A tyrosine on a target helix offered a binder two things at once: a ring to pack against and a hydroxyl for hydrogen bonding. It belonged to a bacterial transcriptional activator domain-containing protein, and the binder was a helical miniprotein of 64 residues. Every structure described here was predicted, and every statement about binding was inferred from those models, with nothing measured.

The target sequence, possibly one domain of the protein: MTRALEKGRVLLDSLPYPERPDNHFVVDPDKFDFYAMDCYRLIGDDSLAEMHATEIIRKTTAPDGTSQSPMRTAEATLTLAVVEARRGDLDQSLVYADQALAIDRRSRPSLLLIGTELDGELRQRYPRDSLATEFRQSLVAATA

The starting binder: MFDKRVKKMLDKLDQIEKFFKDAKNPEGVKIVKEAKKNADDARKLAHALTLVLLYLDDFIEKNS

The predicted pose of the binder on its target:
């Protein structure tokens, strides 16, 4: 945990949480996790990207396994797919990829962005694996 | 800049800075310029970009 993350947590603790919607300046800790996940995925800090993605999934998944925020759950799950692809676990990466595309099938810019990043990682790391290279077709089909 | 990841984050910050200039929000411009001072540490820059994105999101919501 870096000093910068600790400062972000202190800020979140010092602000009203969203149970007070009439407060116009509220730091939403779910948005913090979401943006941190994106930024750490971008720089390749897989441990921090995974930590924030896992927390998003936990917060957005009901006890019966359904998502209360399908877009955020899907994007976090797809981030885990990127992490696993970088880590060398192609099988787990593709499991997460399939799960993410099953959660939210609507065409959304952020989901397509992360999916395109995953396609890039899969093509770079597993260029001769047909399941890995065929992910692009699944992504296009799911977001069309 | 040698690190491609740092370059990508700085490019995003440049785009956000331009947005705040066009929106006539000098506080937003200042926040972005402070974030760019972390260009020597990719992890610190990622955290600074996270905070800029939170500020941007709040600004957009209030002006929607």
């Amino acid at each position: 945990m870096t000093r910068a993350l600790e400062k972000g947590r202190v800020l979140l603790d010092s602000l009203p949480y969203p149970e007070r919607p009439d407060n116009h300046f509220v730091v939403d800790p779910d948005k913090f996790d979401f943006y941190a996940m994106d930024c750490y995925r971008l720089i390749g800090d897989d441990s921090l990207a995974e930590m924030h993605a896992t927390e998003i999934i936990r917060k957005t998944t009901a006890p019966d396994g359904t998502s209360q925020s399908p877009m955020r759950t899907a994007e976090a799950t797809l981030t885990l797919a990127v992490v696993e692809a970088r880590r060398g676990d192609l099988d787990q990466s593709l499991v997460y990829a399939d799960q993410a595309l099953a959660i939210d099938r609507r065409s959304r810019p952020s989901l397509l962005l992360i999916g395109t990043e995953l396609d890039g990682e899969l093509r770079q790391r597993y260029p001769r694996d047909s399941l890995a290279t065929e992910f692009r077709q699944s992504l296009v089909a799911a977001t069309a | 800049m040698f690190d491609k990841r740092v370059k990508k984050m700085l490019d995003k910050l440049d785009q956000i800075e331009k947005f705040f200039k066009d929106a006539k929000n000098p506080e937003g411009v200042k926040i972005v310029k402070e974030a760019k001072k972390n260009a020597d540490d990719a992890r610190k820059l990622a955290h600074a970009l996270t905070l800029v994105l939170l500020y941007l999101d709040d600004f957009i919501e209030k002006n929607s």

Binder helix 3 supplied most of the interface. Its T50, L53, L54 and D57 surrounded that tyrosine, Y35, while its A46 sat against target C39, Y40 and I43. Salt bridges joined binder R43 to target D45, and binder D57 and E61 to target K31. From helix 1, R5, K8 and M9 covered target L42 and I43. Each variant was made from the working design, the best binder up to that point.

The first replacement, N38→L, changed a helix 2 residue with no steady target contact. In the model, it appeared to leave the binder worse at binding, and it was dropped. The variant could not be placed reliably on the target, so no contacts explained the loss.

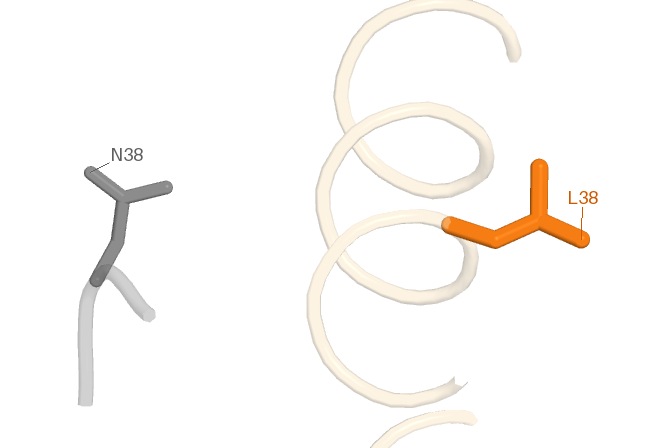
N38→L is shown with no target residue near enough to draw; in close-ups the old side chain is gray, the new one orange and any target residues blue. Only one of the repeated predictions is pictured each time, with dashes for its possible hydrogen bonds; the discussion ignores those that don't recur across predictions.

R5→G/M9→I altered two helix 1 residues that lay against target I43, with R5 also hydrogen bonding to its backbone. The prediction suggested far better binding, and this became the working design. The binder shifted: I9 packed against target L42 and I43, which G5 only grazed, and binder F2, F19 and L54 reached target G44, G8 and F25, respectively. Shorter side chains may have allowed a closer fit, though neither replacement could be credited alone.

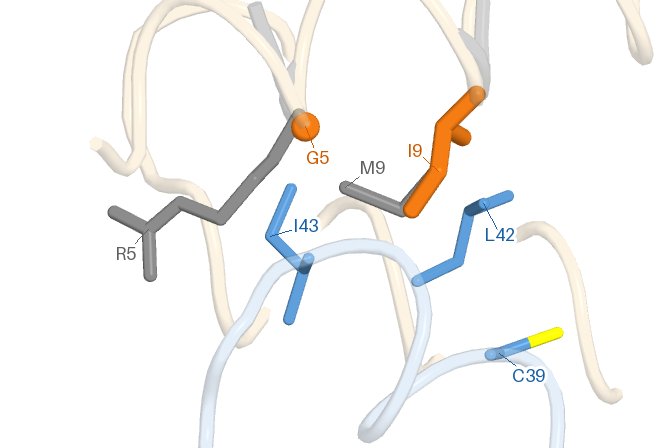
R5→G/M9→I is shown with target C39, L42 and I43.

G5→R/I60→L restored the arginine beside target L42 and I43 and changed a helix 3 residue resting on target G8. This variant was expected to bind less avidly than the working design and was set aside. R5 hydrogen bonded to the backbone of target L42 and I43 and paired with target E121, but approached the positive target R86. L60 still met target G8, while binder F2 lost target G44. Either replacement could have been responsible.

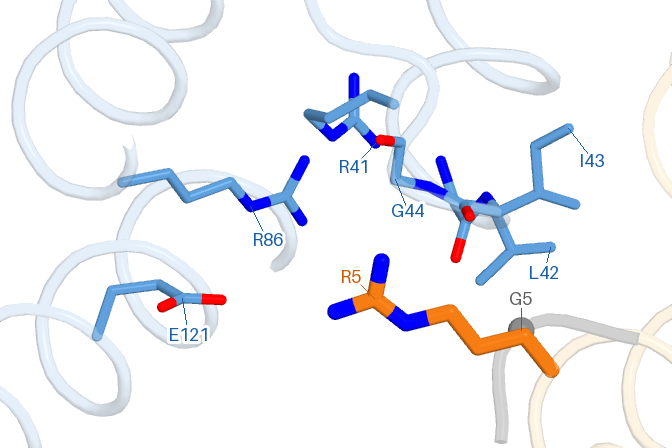
G5→R is shown with target R41, L42, I43, G44, R86 and E121.

F19→Y added a hydroxyl to the helix 1 ring that lay on target G8. Predicted binding was reduced, so phenylalanine stayed. Y19 met target A4 instead, and binder L54 lost target F25. The more polar ring perhaps suited the surface at the glycine less well.

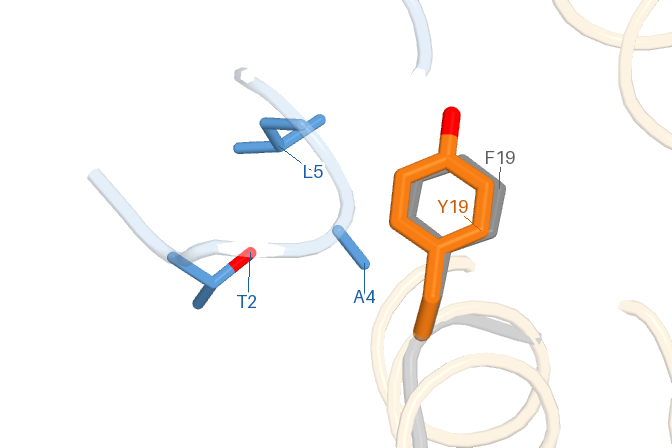
F19→Y is shown with target T2, A4 and L5.

Q15→E/I60→L put a charge at a helix 1 position without steady target contact and again replaced the isoleucine on target G8. The modelled binder appeared worse at binding and was not kept. E15 found no partner, and L60 merely brushed target L11, suggesting poorer packing, although the charge might also have mattered.

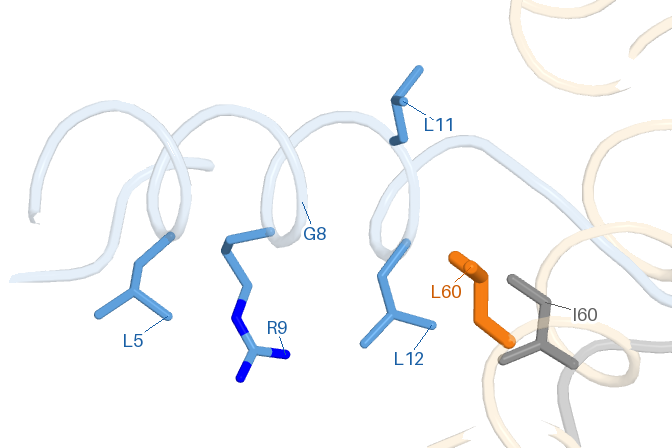
I60→L is shown with target L5, G8, R9, L11 and L12.

I60→L was then made alone, isolating the change at the contact with target G8. The calculation suggested poorer binding, and I60 remained. The binder moved, leaving L60 without a lasting contact. Isoleucine and leucine are the same size but branch at different carbons, so shape probably mattered in this design.

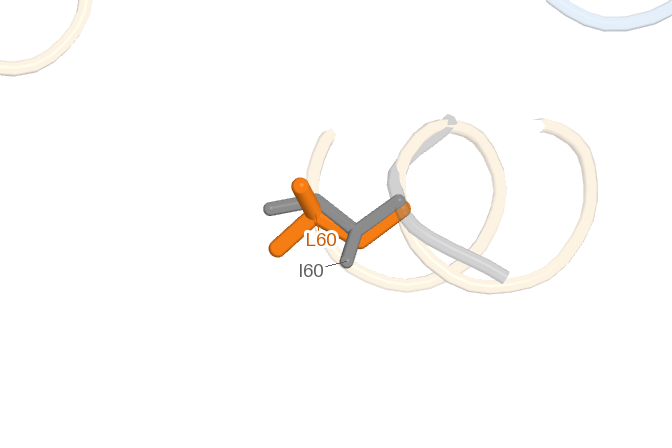
I60→L is shown with no target residue close enough to draw.

F59→M/N63→I changed two residues near the end of helix 3, neither in steady contact with the target. The variant was predicted to bind less avidly than the working design and was discarded. I63 reached target L5, but the pose moved and binder L54 left target F25. A peripheral contact may have come at the expense of a more central one.

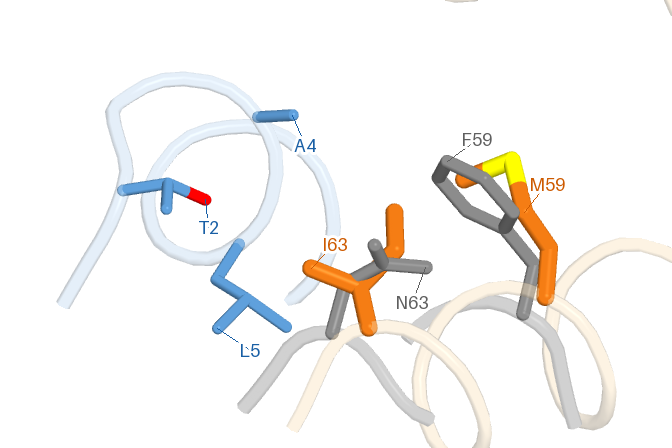
F59→M/N63→I is shown with target T2, A4 and L5.

G5→R/A42→P replaced the glycine that skimmed target L42 and I43, along with a helix 3 alanine that lightly touched target I43. Computed binding improved, and both replacements entered the working design. P42 packed against target I43. R5 lay on target I43 and G44, hydrogen bonded to the target L42 backbone and formed a salt bridge with target E121, despite nearby R86; binder F2 lost target G44. Proline can be tolerated early in a helix, and its ring may have added useful nonpolar surface, but its share could not be separated from the arginine's.

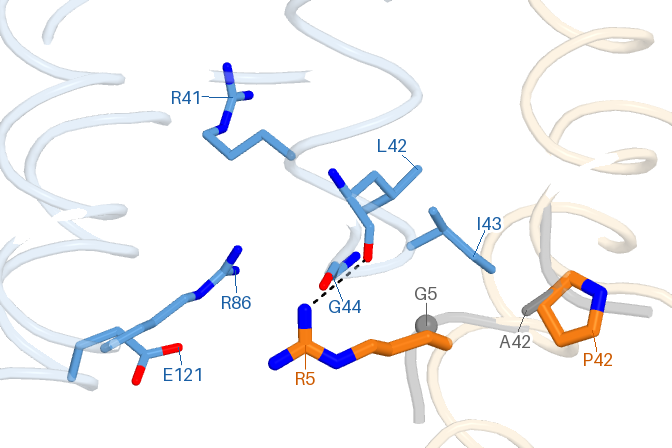
G5→R/A42→P is shown with target R41, L42, I43, G44, R86 and E121.

V6→Y/Q15→W introduced aromatic rings into helix 1, where V6 had grazed target I43 and Q15 had grazed target L5. In the model, the pair left the binder far worse at binding, and it was rejected. Neither ring held a target contact, the binder shifted, and R5 lost its hydrogen bond to the target L42 backbone. One or both rings may have been too bulky for the earlier arrangement.

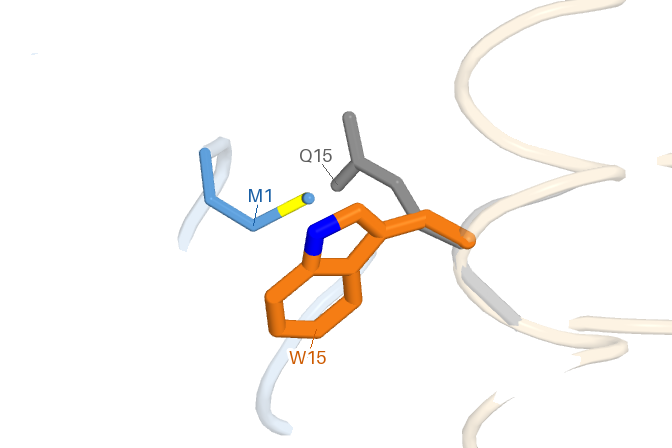
Q15→W is shown with target M1.

F19→Q/T50→M changed the helix 1 ring then lying on target G8 and L12, and the helix 3 threonine nestled among target F32, Y35 and A36. The prediction pointed to far poorer binding, so neither was kept. No dependable pose emerged. Methionine might have crowded a tight site, or glutamine might have given up useful hydrophobic packing.

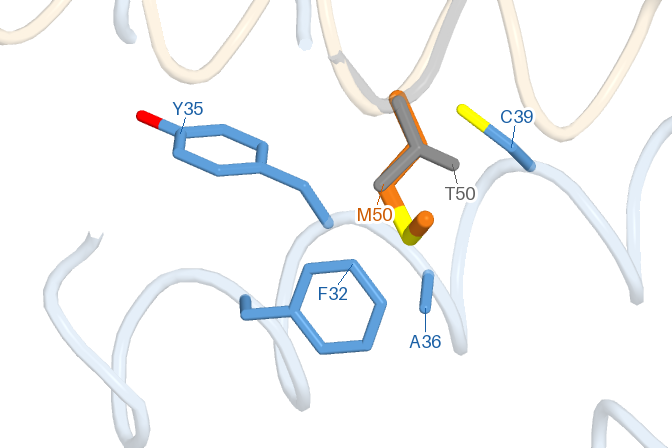
T50→M is shown with target F32, Y35, A36 and C39.

I9→V removed one carbon from the helix 1 side chain against target L42 and I43. This variant was expected to bind more avidly, and it became the working design. V9 kept the same partners while the pose adjusted. Because the replacement came alone, the gain could be assigned to it; the smaller branched side chain plausibly let the helices settle more comfortably.

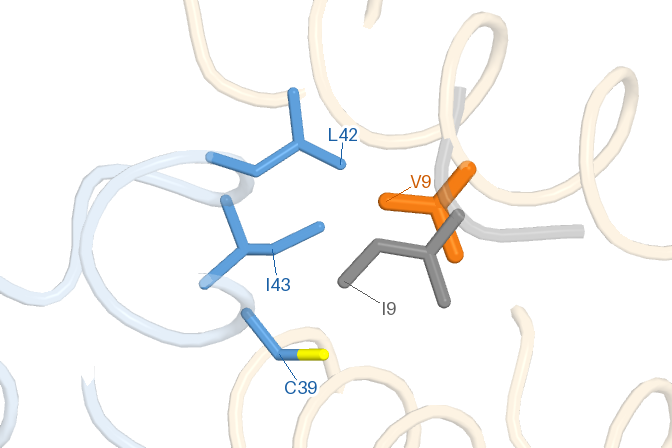
I9→V is shown with target C39, L42 and I43.

F2→G/L51→P changed a loop residue that no longer held a target contact and a helix 3 leucine that just reached target F32. Predicted binding fell sharply, and the variant was dropped. The model gave no trustworthy placement. Proline in mid-helix breaks backbone hydrogen bonding, so distortion of the main binding helix was a likely cause, though the glycine could have contributed.

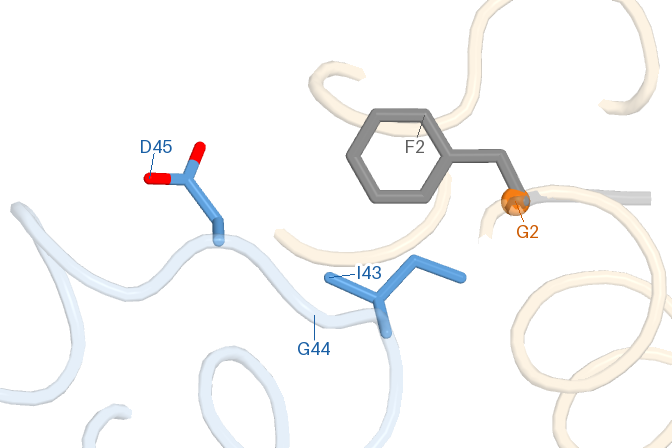
F2→G is shown with target I43, G44 and D45.

A46→L enlarged the helix 3 residue tucked against target C39, Y40 and I43. In the model, it appeared to make the binder far worse at binding, and alanine was retained. The complex could not be modelled with confidence. Alanine's methyl group probably filled the available space, leaving no room for leucine even among hydrophobic neighbours.

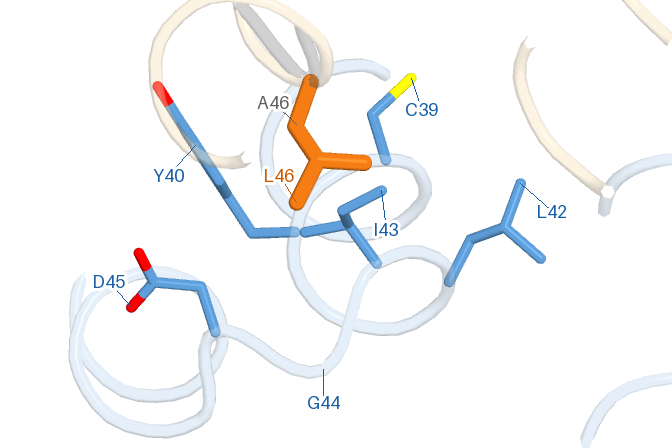
A46→L is shown with target C39, Y40, L42, I43, G44 and D45.

K12→I/I60→L replaced a helix 1 lysine that hydrogen bonded to target S14 and lay against target L15, plus the isoleucine that now touched target G8, R9 and L12. The calculation suggested essentially unchanged binding, and the working design stood. I12 only brushed target L42, and L60 had no steady partner. The contacts did not explain why these losses were tolerated.

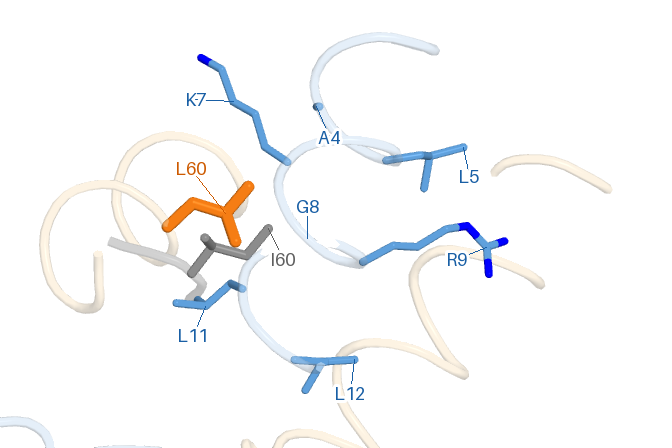
I60→L is shown with target residues including G8, R9, L11 and L12.

D3→S removed a negative charge from the binder's N-terminal loop, at a position with no steady target contact. The variant was predicted to bind more avidly and was carried forward as the working design. S3 made no lasting contact either, so the interface offered no direct explanation; an effect on overall charge or the start of helix 1 was possible.

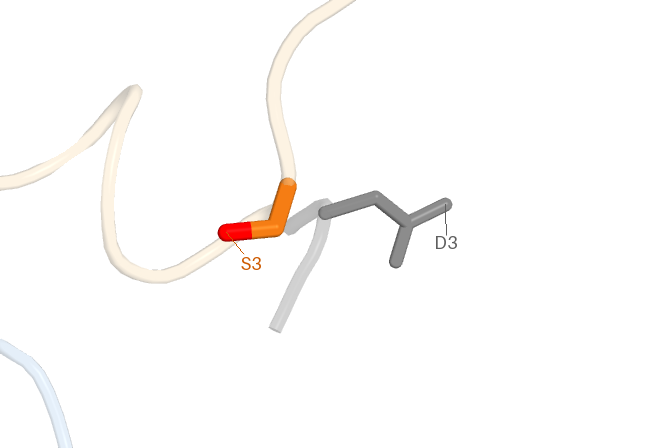
D3→S is shown with no target residue near enough to draw.

K62→R exchanged one positive side chain for another at a helix 3 position that did not engage the target. Computed binding was about the same, and lysine stayed. R62 also lacked a steady partner, consistent with a conservative change outside the interface.

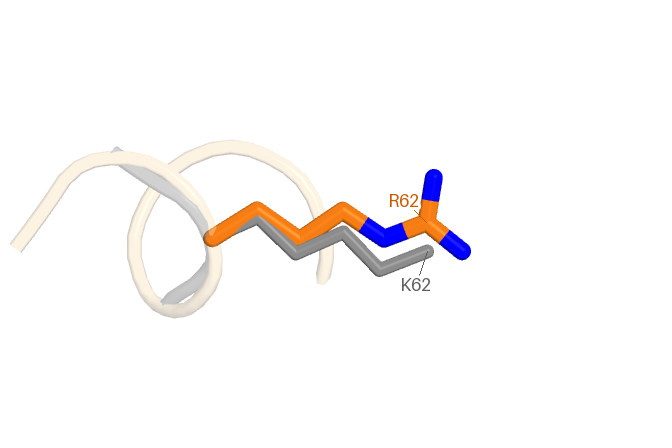
K62→R is shown with no target residue close enough to draw.

The best design overall was therefore the one reached with D3→S. It differed from the start by D3→S/M9→V/A42→P, position 5 having returned to arginine. It was predicted to bind far better than the starting binder, and its interface was modelled with confidence.

Its sequence: MFSKRVKKVLDKLDQIEKFFKDAKNPEGVKIVKEAKKNADDPRKLAHALTLVLLYLDDFIEKNS

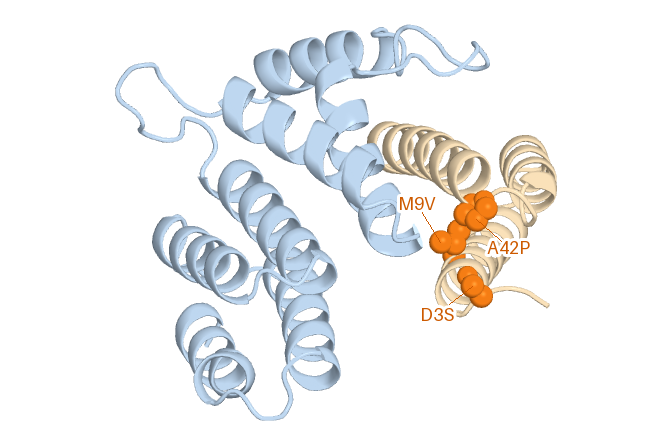
The whole final complex is shown with the target pale blue, the binder pale orange and the side chains that differ from the start as orange spheres.

For this target, the predictions favored an unbroken helix 3 laid along the surface from target K31 to I43. At its centre they favored small side chains: alanine at binder position 46 and, less certainly, threonine at 50. Leucines supplied the surrounding packing, with binder L49 on target C39, L53 on target Y35, and L54 among target F25, K31, F32 and Y35, while binder H47 met target F32. Complementary charges flanked this patch, binder R43 pairing with target D45, and binder D57 pairing with target K31 and hydrogen bonding to Y35. These surrounding residues were never varied, so their support came from the modelled contacts alone.

Around target L42 and I43, the predictions favored compact nonpolar residues, valine at binder position 9 and proline at 42, the latter tested only together with the arginine at 5 that reached target E121. Farther out, they preferred serine to aspartate at binder position 3, phenylalanine to tyrosine at 19 and, when tested alone, isoleucine to leucine at 60. They argued most clearly against bulk at position 46. Paired replacements also cast doubt on methionine at 50, proline at 51 and large rings at 6 and 15, and adding hydrophobic residues away from the central patch brought no predicted gain.